# A nanobody against a hexapeptide-repeat transferase from Paenibacillus

Target, the Paenibacillus transferase hexapeptide (six repeat-containing protein): MSESGTFIGNNNTIGHGAILHNCMIGNDNVIGMNAVVLDGTTIENENVIAAGSVITGNSKITNRQLVAGSPGQVKKELSGNSLWWVQESSKQYLKLVERYDNQYKYTSALKS

Starting nanobody, numbered sequentially along its chain: EVQLVESGGGLVQAGGSLRLSCVASGITISDSRLAWYRQPPGNERDWVATIKGGLAFYADSVKGRFTVSRDNAKNTLYLQMNSLEPEDTATYYCWDNNYKIWGQGTLVTVSS

Folding the sequences together gives this model.
Amino acid sequence: MSESGTFIGNNNTIGHGAILHNCMIGNDNVIGMNAVVLDGTTIENENVIAAGSVITGNSKITNRQLVAGSPGQVKKELSGNSLWWVQESSKQYLKLVERYDNQYKYTSALKS
Amino acid sequence: EVQLVESGGGLVQAGGSLRLSCVASGITISDSRLAWYRQPPGNERDWVATIKGGLAFYADSVKGRFTVSRDNAKNTLYLQMNSLEPEDTATYYCWDNNYKIWGQGTLVTVSS
């Protein structure tokens, strides 16, 4: 009777080929192409997960962080004016996806 | 001797509020994915809310009215229920997804 699975909030940009498995993701994040986010991880808000990163299980990524690598590590905190990048990237990424409508899938599970 | 114990249920008029508590013993809940479920009389257990880290997700039927939270120092999970409706009448259970344990439940009755 347990609820398990992936929960994903609003205004996230999820790159092609990203794998989000049994994790919880807040709002306004950019998840790079082919990034992997593993079981038990929480990613709160306004983060950038670089393309190809592997976020190992039970990671806690709070807010406004740049995370990269395999295993993923916080590289820096995103500051003030640079945060508009996070807010704008979902709009720009959606425009790109619309142009390549034959692009193959990325795997994600959406929460209810 | 691991257990979750719910409390705070009772009879309340429609439009009222209650705060449910779930105290854990024998385990530490700070890193767990925790949830509230409810079982209306004669029905199956339904998911209400889930919390892990700084992230919370809610069933559509309770969004804006219920708030899940926790106090790690007290090893306690909470559910603040506002604007209660008769349809919220149920036995409420807490669930720890990491340890796969249920509490015993606390009954909430909302009268019209």

All structures and effects on binding here were computed from modelled complexes rather than measured.

## The CDR2 loop

Round 1 tested F57E in the binder's CDR2, where the phenyl ring had rested against target F7, I8, G9 and M24. The calculation strongly disfavored the change. No reliable binding position emerged, probably because a charged carboxylate suited this largely nonpolar patch poorly.

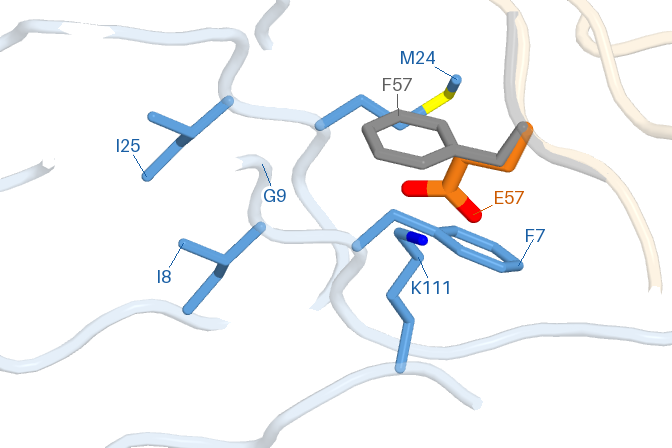
F57E laid onto the earlier pose near target F7, I8, G9 and M24, with the old side chain gray, the new one orange and target residues blue. The close-ups each come from a single predicted structure, whose polar contacts are dashed; the text counts only contacts that most of the models share.

Round 2 made the change G53N, at a binder glycine that had only grazed target E44. Computed binding fell sharply, and the variant could not be placed with confidence. So faint a contact did not explain this, but the loop may have needed a backbone shape that glycine adopts most easily.

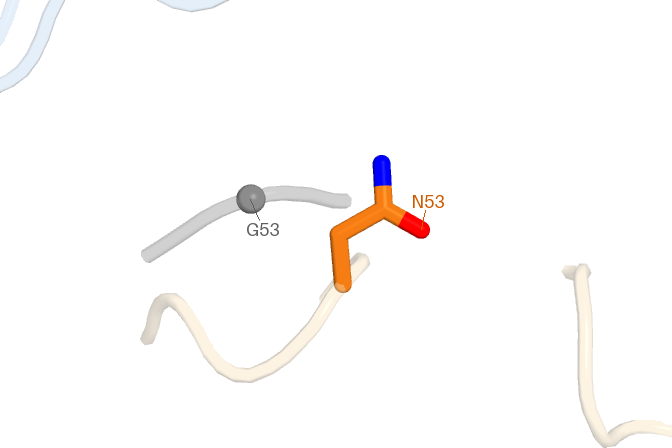
The G53N change, with no target residue close enough to be drawn.

In round 3, K52Y replaced a binder lysine that had lain against target M24, G40 and T42 and hydrogen-bonded to the G40 backbone. The modelled interface deteriorated greatly, leaving no dependable pose. A broad, rigid ring may not have fitted where a slender chain had.

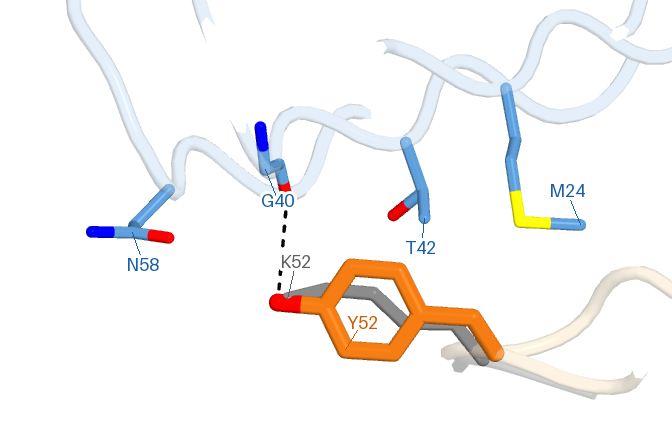
K52Y beside target M24, G40, T42 and N58.

Round 4 tried F57Y, adding a hydroxyl to the binder ring that covered target F7, I8, G9 and M24. This variant was predicted to bind more weakly. The tyrosine kept that packing and added hydrogen bonds to the backbone of target G9 and I25, which perhaps did not repay the cost of removing its hydroxyl from water.

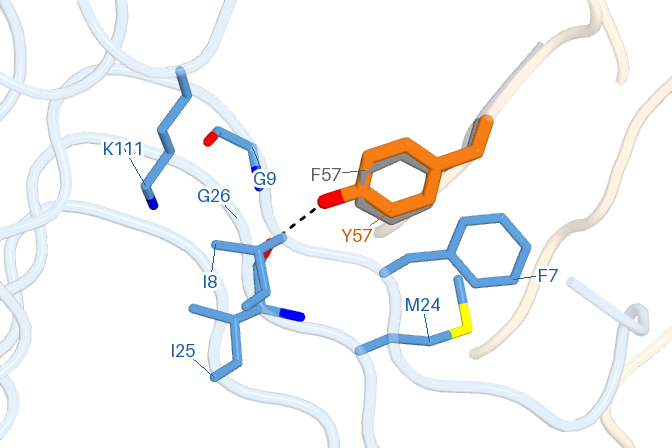
F57Y among target F7, I8, G9, M24, I25 and G26.

## CDR2 and CDR3 near the target's N-terminus

Round 5 combined F57M, on the same nonpolar patch, with N97Q in CDR3, where the binder's asparagine had only brushed target E3 and S4. The pair was heavily disfavored by the calculation and gave no trustworthy arrangement. Losing the flat ring was a plausible cause, though the round could not separate the changes.

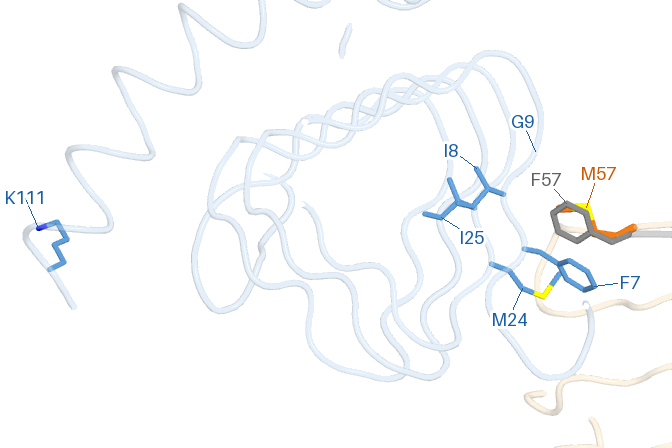
F57M near target F7, I8, G9, M24 and I25.

Round 6 paired T50N with N97E. The binder's T50 had leaned on target M24, while N97 had scarcely reached target E3 and S4. The modelled interface improved, and this became the best design so far, with both changes carried forward. N50 now lay against target F7 and E97 against S4, and binder K52 gained a hydrogen bond to target N58. The longer side chain at 97 may have reached the target's N-terminal segment more easily, but neither change was tested alone.

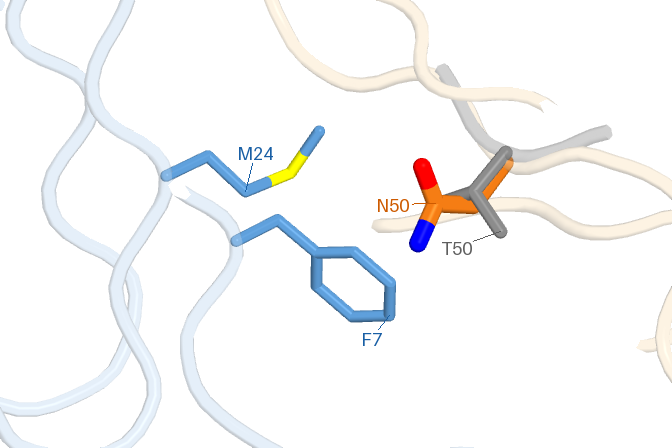
T50N with target F7 and M24.

Round 7 applied G53N to this new background, where the binder's glycine still had only marginal contact with target E44. The variant was predicted to bind far more weakly and had no well-defined pose. The repeated result suggested a need for flexibility or space in the loop, which the contacts alone did not reveal.

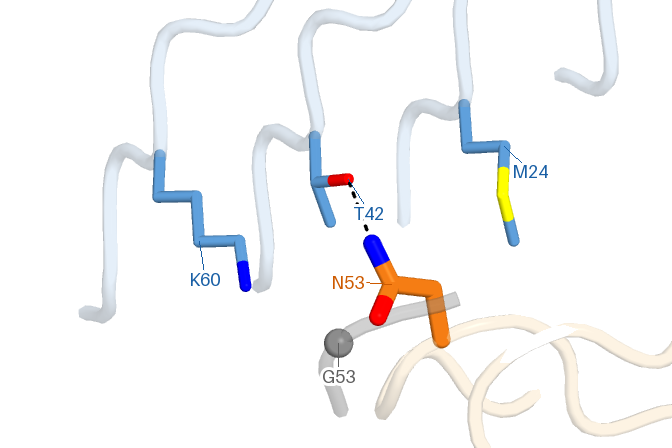
G53N with target M24, T42 and K60.

Round 8 changed CDR3 through W95Y and E97L, replacing binder residues that had touched target S2 and S4, respectively. Computed binding dropped a long way. Y95 met target E3, L97 met E3 and S4, and the binder's framework Y37 lost contact with S2. A smaller ring or a greasy leucine beside these polar residues could have been responsible.

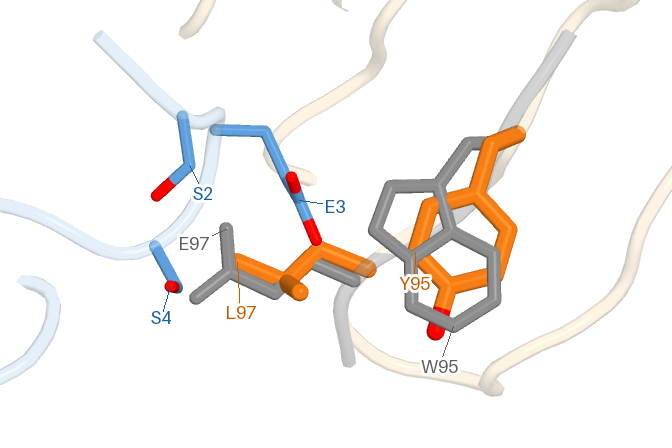
W95Y and E97L alongside target S2, E3 and S4.

Round 9 tested F57M alone, replacing the binder ring then seated on target F7, I8 and M24. The calculation disfavored it, although methionine touched the same residues. Binder N50 gained contact with target M24, and W95 packed against E3 and hydrogen-bonded to its backbone. However, binder Y37 lost its S2 contact and its bond to the E3 backbone, and the backbone of binder G54 lost its bond to target E44. A flexible chain may have positioned the loop less firmly than a ring.

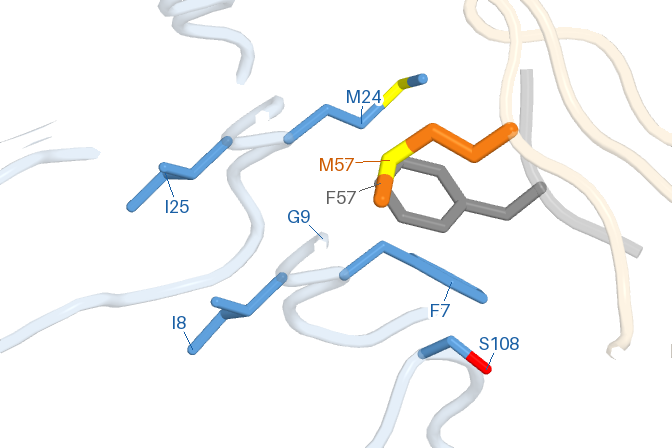
F57M against target F7, I8, G9, M24 and I25.

In round 10, W95D exchanged the binder tryptophan lying against target S2 for a short acid. Computed binding went down. D95 kept no consistent contact with the target, presumably because it lacked the reach and broad surface of the indole.

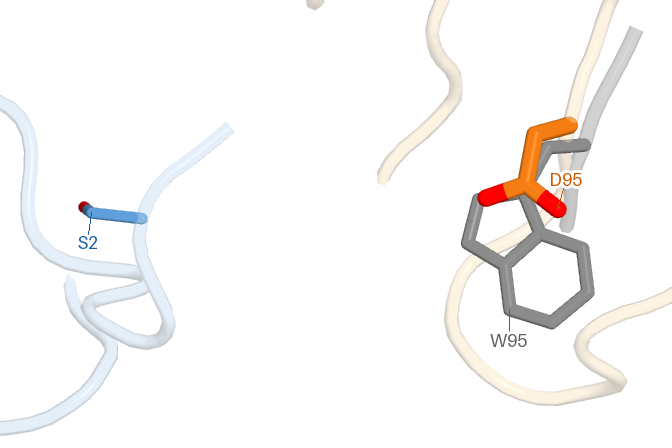
W95D near target S2.

## CDR1 and its neighbours around target F7 and M24

Round 11 joined R33Q to F57Y. The binder's R33, in CDR1, had hydrogen-bonded to the backbone of target G5 and touched F7 and M24 in the starting design, while F57 covered target F7, I8 and M24. The modelled interface deteriorated severely, with no credible pose. Glutamine lacked arginine's reach and charge, but tyrosine at 57 had already been disfavored, so the role of R33Q stayed uncertain.

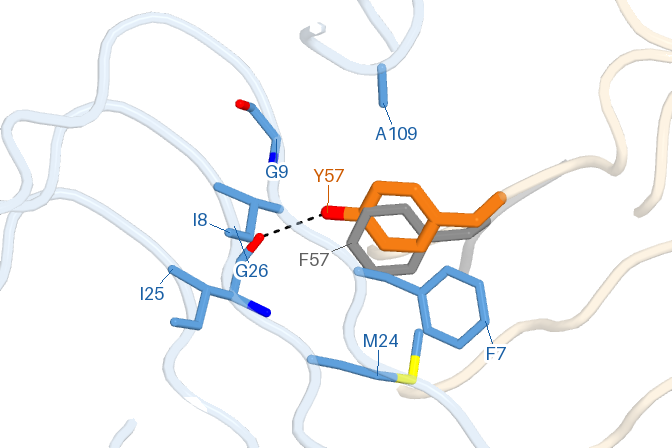
F57Y surrounded by target F7, I8, G9, M24, I25 and G26.

Round 12 introduced N50R, at the binder asparagine beside target F7. Much weaker binding was predicted. The arginine still touched F7 and formed a hydrogen bond to the target's E3 backbone, but binder Y37 lost its own bond there, and both Y37 and W95 lost contact with target S2. The long side chain may have displaced the target's N-terminal segment.

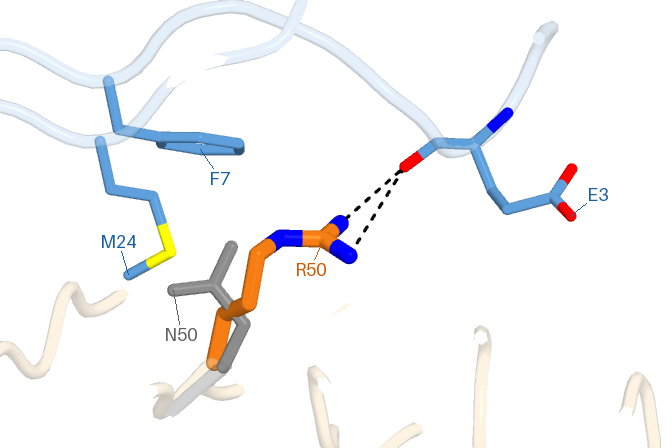
N50R with target E3, F7 and M24.

Round 13 tried F57Y by itself on the best design so far, where the binder's phenylalanine lay over target F7, I8 and M24. Computed binding declined steeply, and this time the complex could not be modelled confidently. The hydroxyl again seemed ill suited to the patch, and it could have accounted for round 11 without any effect of R33Q.

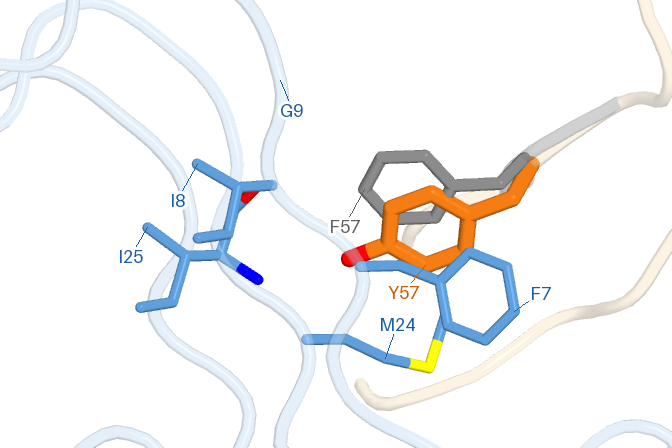
F57Y laid onto the earlier pose near target F7, I8, G9, M24 and I25.

Round 14 made the change I51L, at a binder residue with only a glancing contact to target M24. The calculation came out strongly against it and found no convincing placement. The contacts offered no explanation, though isoleucine's branching near the backbone may have supported the shape of CDR2.

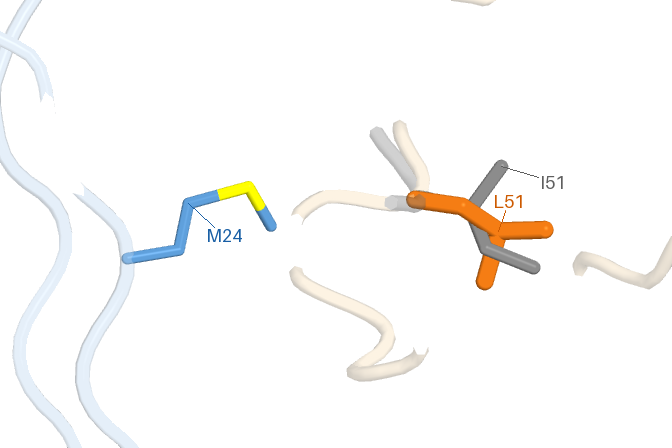
I51L laid onto the earlier pose near target M24.

Round 15 tested K52Q. The binder's lysine had rested on target M24 and T42, with hydrogen bonds to N58 and the G40 backbone. The variant was predicted to bind more tightly and became the best design so far, carrying Q52 alongside N50 and E97. Glutamine kept the M24 and T42 packing without those bonds. Elsewhere, binder R33 gained a hydrogen bond to target S4, and E97 gained contact with E3 and a bond to the S4 backbone, while Y37 lost its S2 contact and E3 backbone bond. A slim, neutral side chain may have been easier to bury than lysine while avoiding tyrosine's bulk.

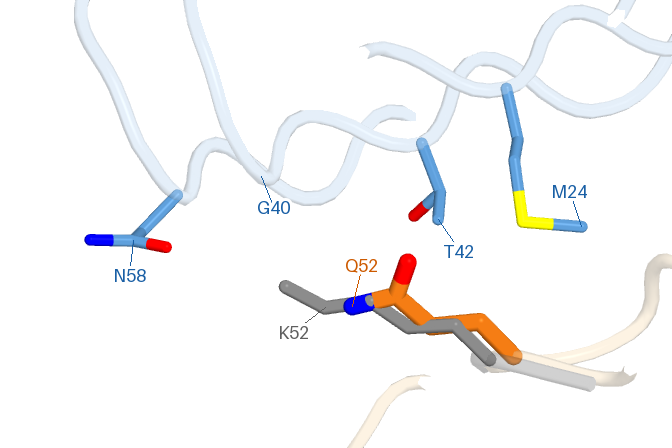
K52Q beside target M24, G40, T42 and N58.

Round 16 combined R33S and E97Y. Binder R33 had touched target M24 and hydrogen-bonded to S4 and the backbone of G5 and N22. Binder E97 had lain along target S2, E3 and S4, bonding to the side chain and backbone of S4. The modelled interface deteriorated drastically, and no pose could be trusted. Either change could have broken this polar network, since serine was much shorter than arginine and tyrosine lacked the carboxylate.

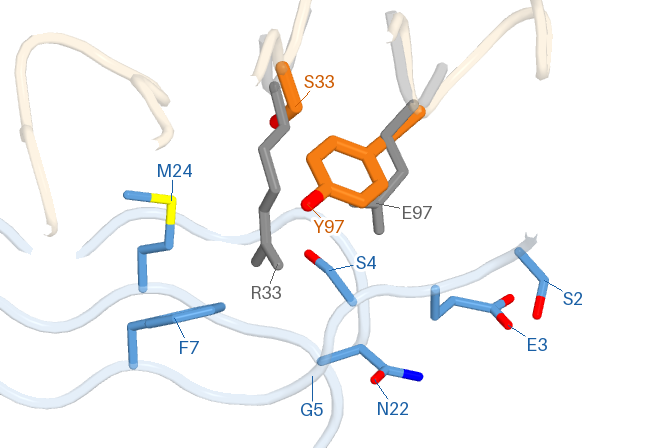
R33S and E97Y laid onto the earlier pose near target S2, E3, S4, G5, N22 and M24.

## The whole interface

The best design overall came from round 15 and carried T50N, K52Q and N97E. The calculation favored it over the start by a wide margin, although its modelled interface was only moderately certain.

Final nanobody: EVQLVESGGGLVQAGGSLRLSCVASGITISDSRLAWYRQPPGNERDWVANIQGGLAFYADSVKGRFTVSRDNAKNTLYLQMNSLEPEDTATYYCWDENYKIWGQGTLVTVSS

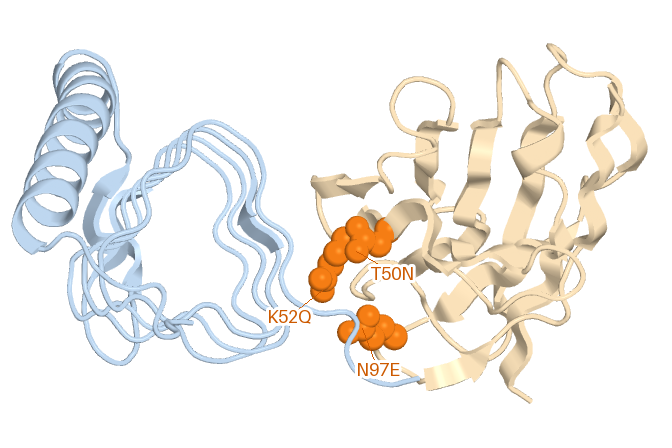
The final complex, with the target pale blue, the binder pale orange and the side chains that differ from the start as orange spheres.

The predictions favored nonpolar cover over target F7, I8, G9 and M24. Phenylalanine at binder position 57 was preferred to glutamate, tyrosine and methionine. Beside it, binder L55 covered target M24, I25, G26 and E44, and W47 touched F7, though neither was varied.

At the edges of that patch, the calculation favored modest, neutral polar side chains: binder Q52 over target M24 and T42, and N50 beside F7, the latter introduced only together with E97. Binder I51 and G53 were best left alone, probably for the sake of loop shape. The backbone bond from binder G54 to target E44 and the salt bridge from binder D31 to target K60 remained in the final model.

Along the target's N-terminal segment, the favored design had a large aromatic residue at binder position 95, which joined W102 against target M1. It also had long hydrogen-bonding side chains, R33 and E97, converging on target S4, though their individual contributions were never isolated.

The predictions argued against a charge or hydroxyl at binder position 57, a bulky ring at 52, arginine at 50 and a short acid at 95. They favored well-fitted side chains over added hydrogen bonds, which did not by themselves raise computed binding.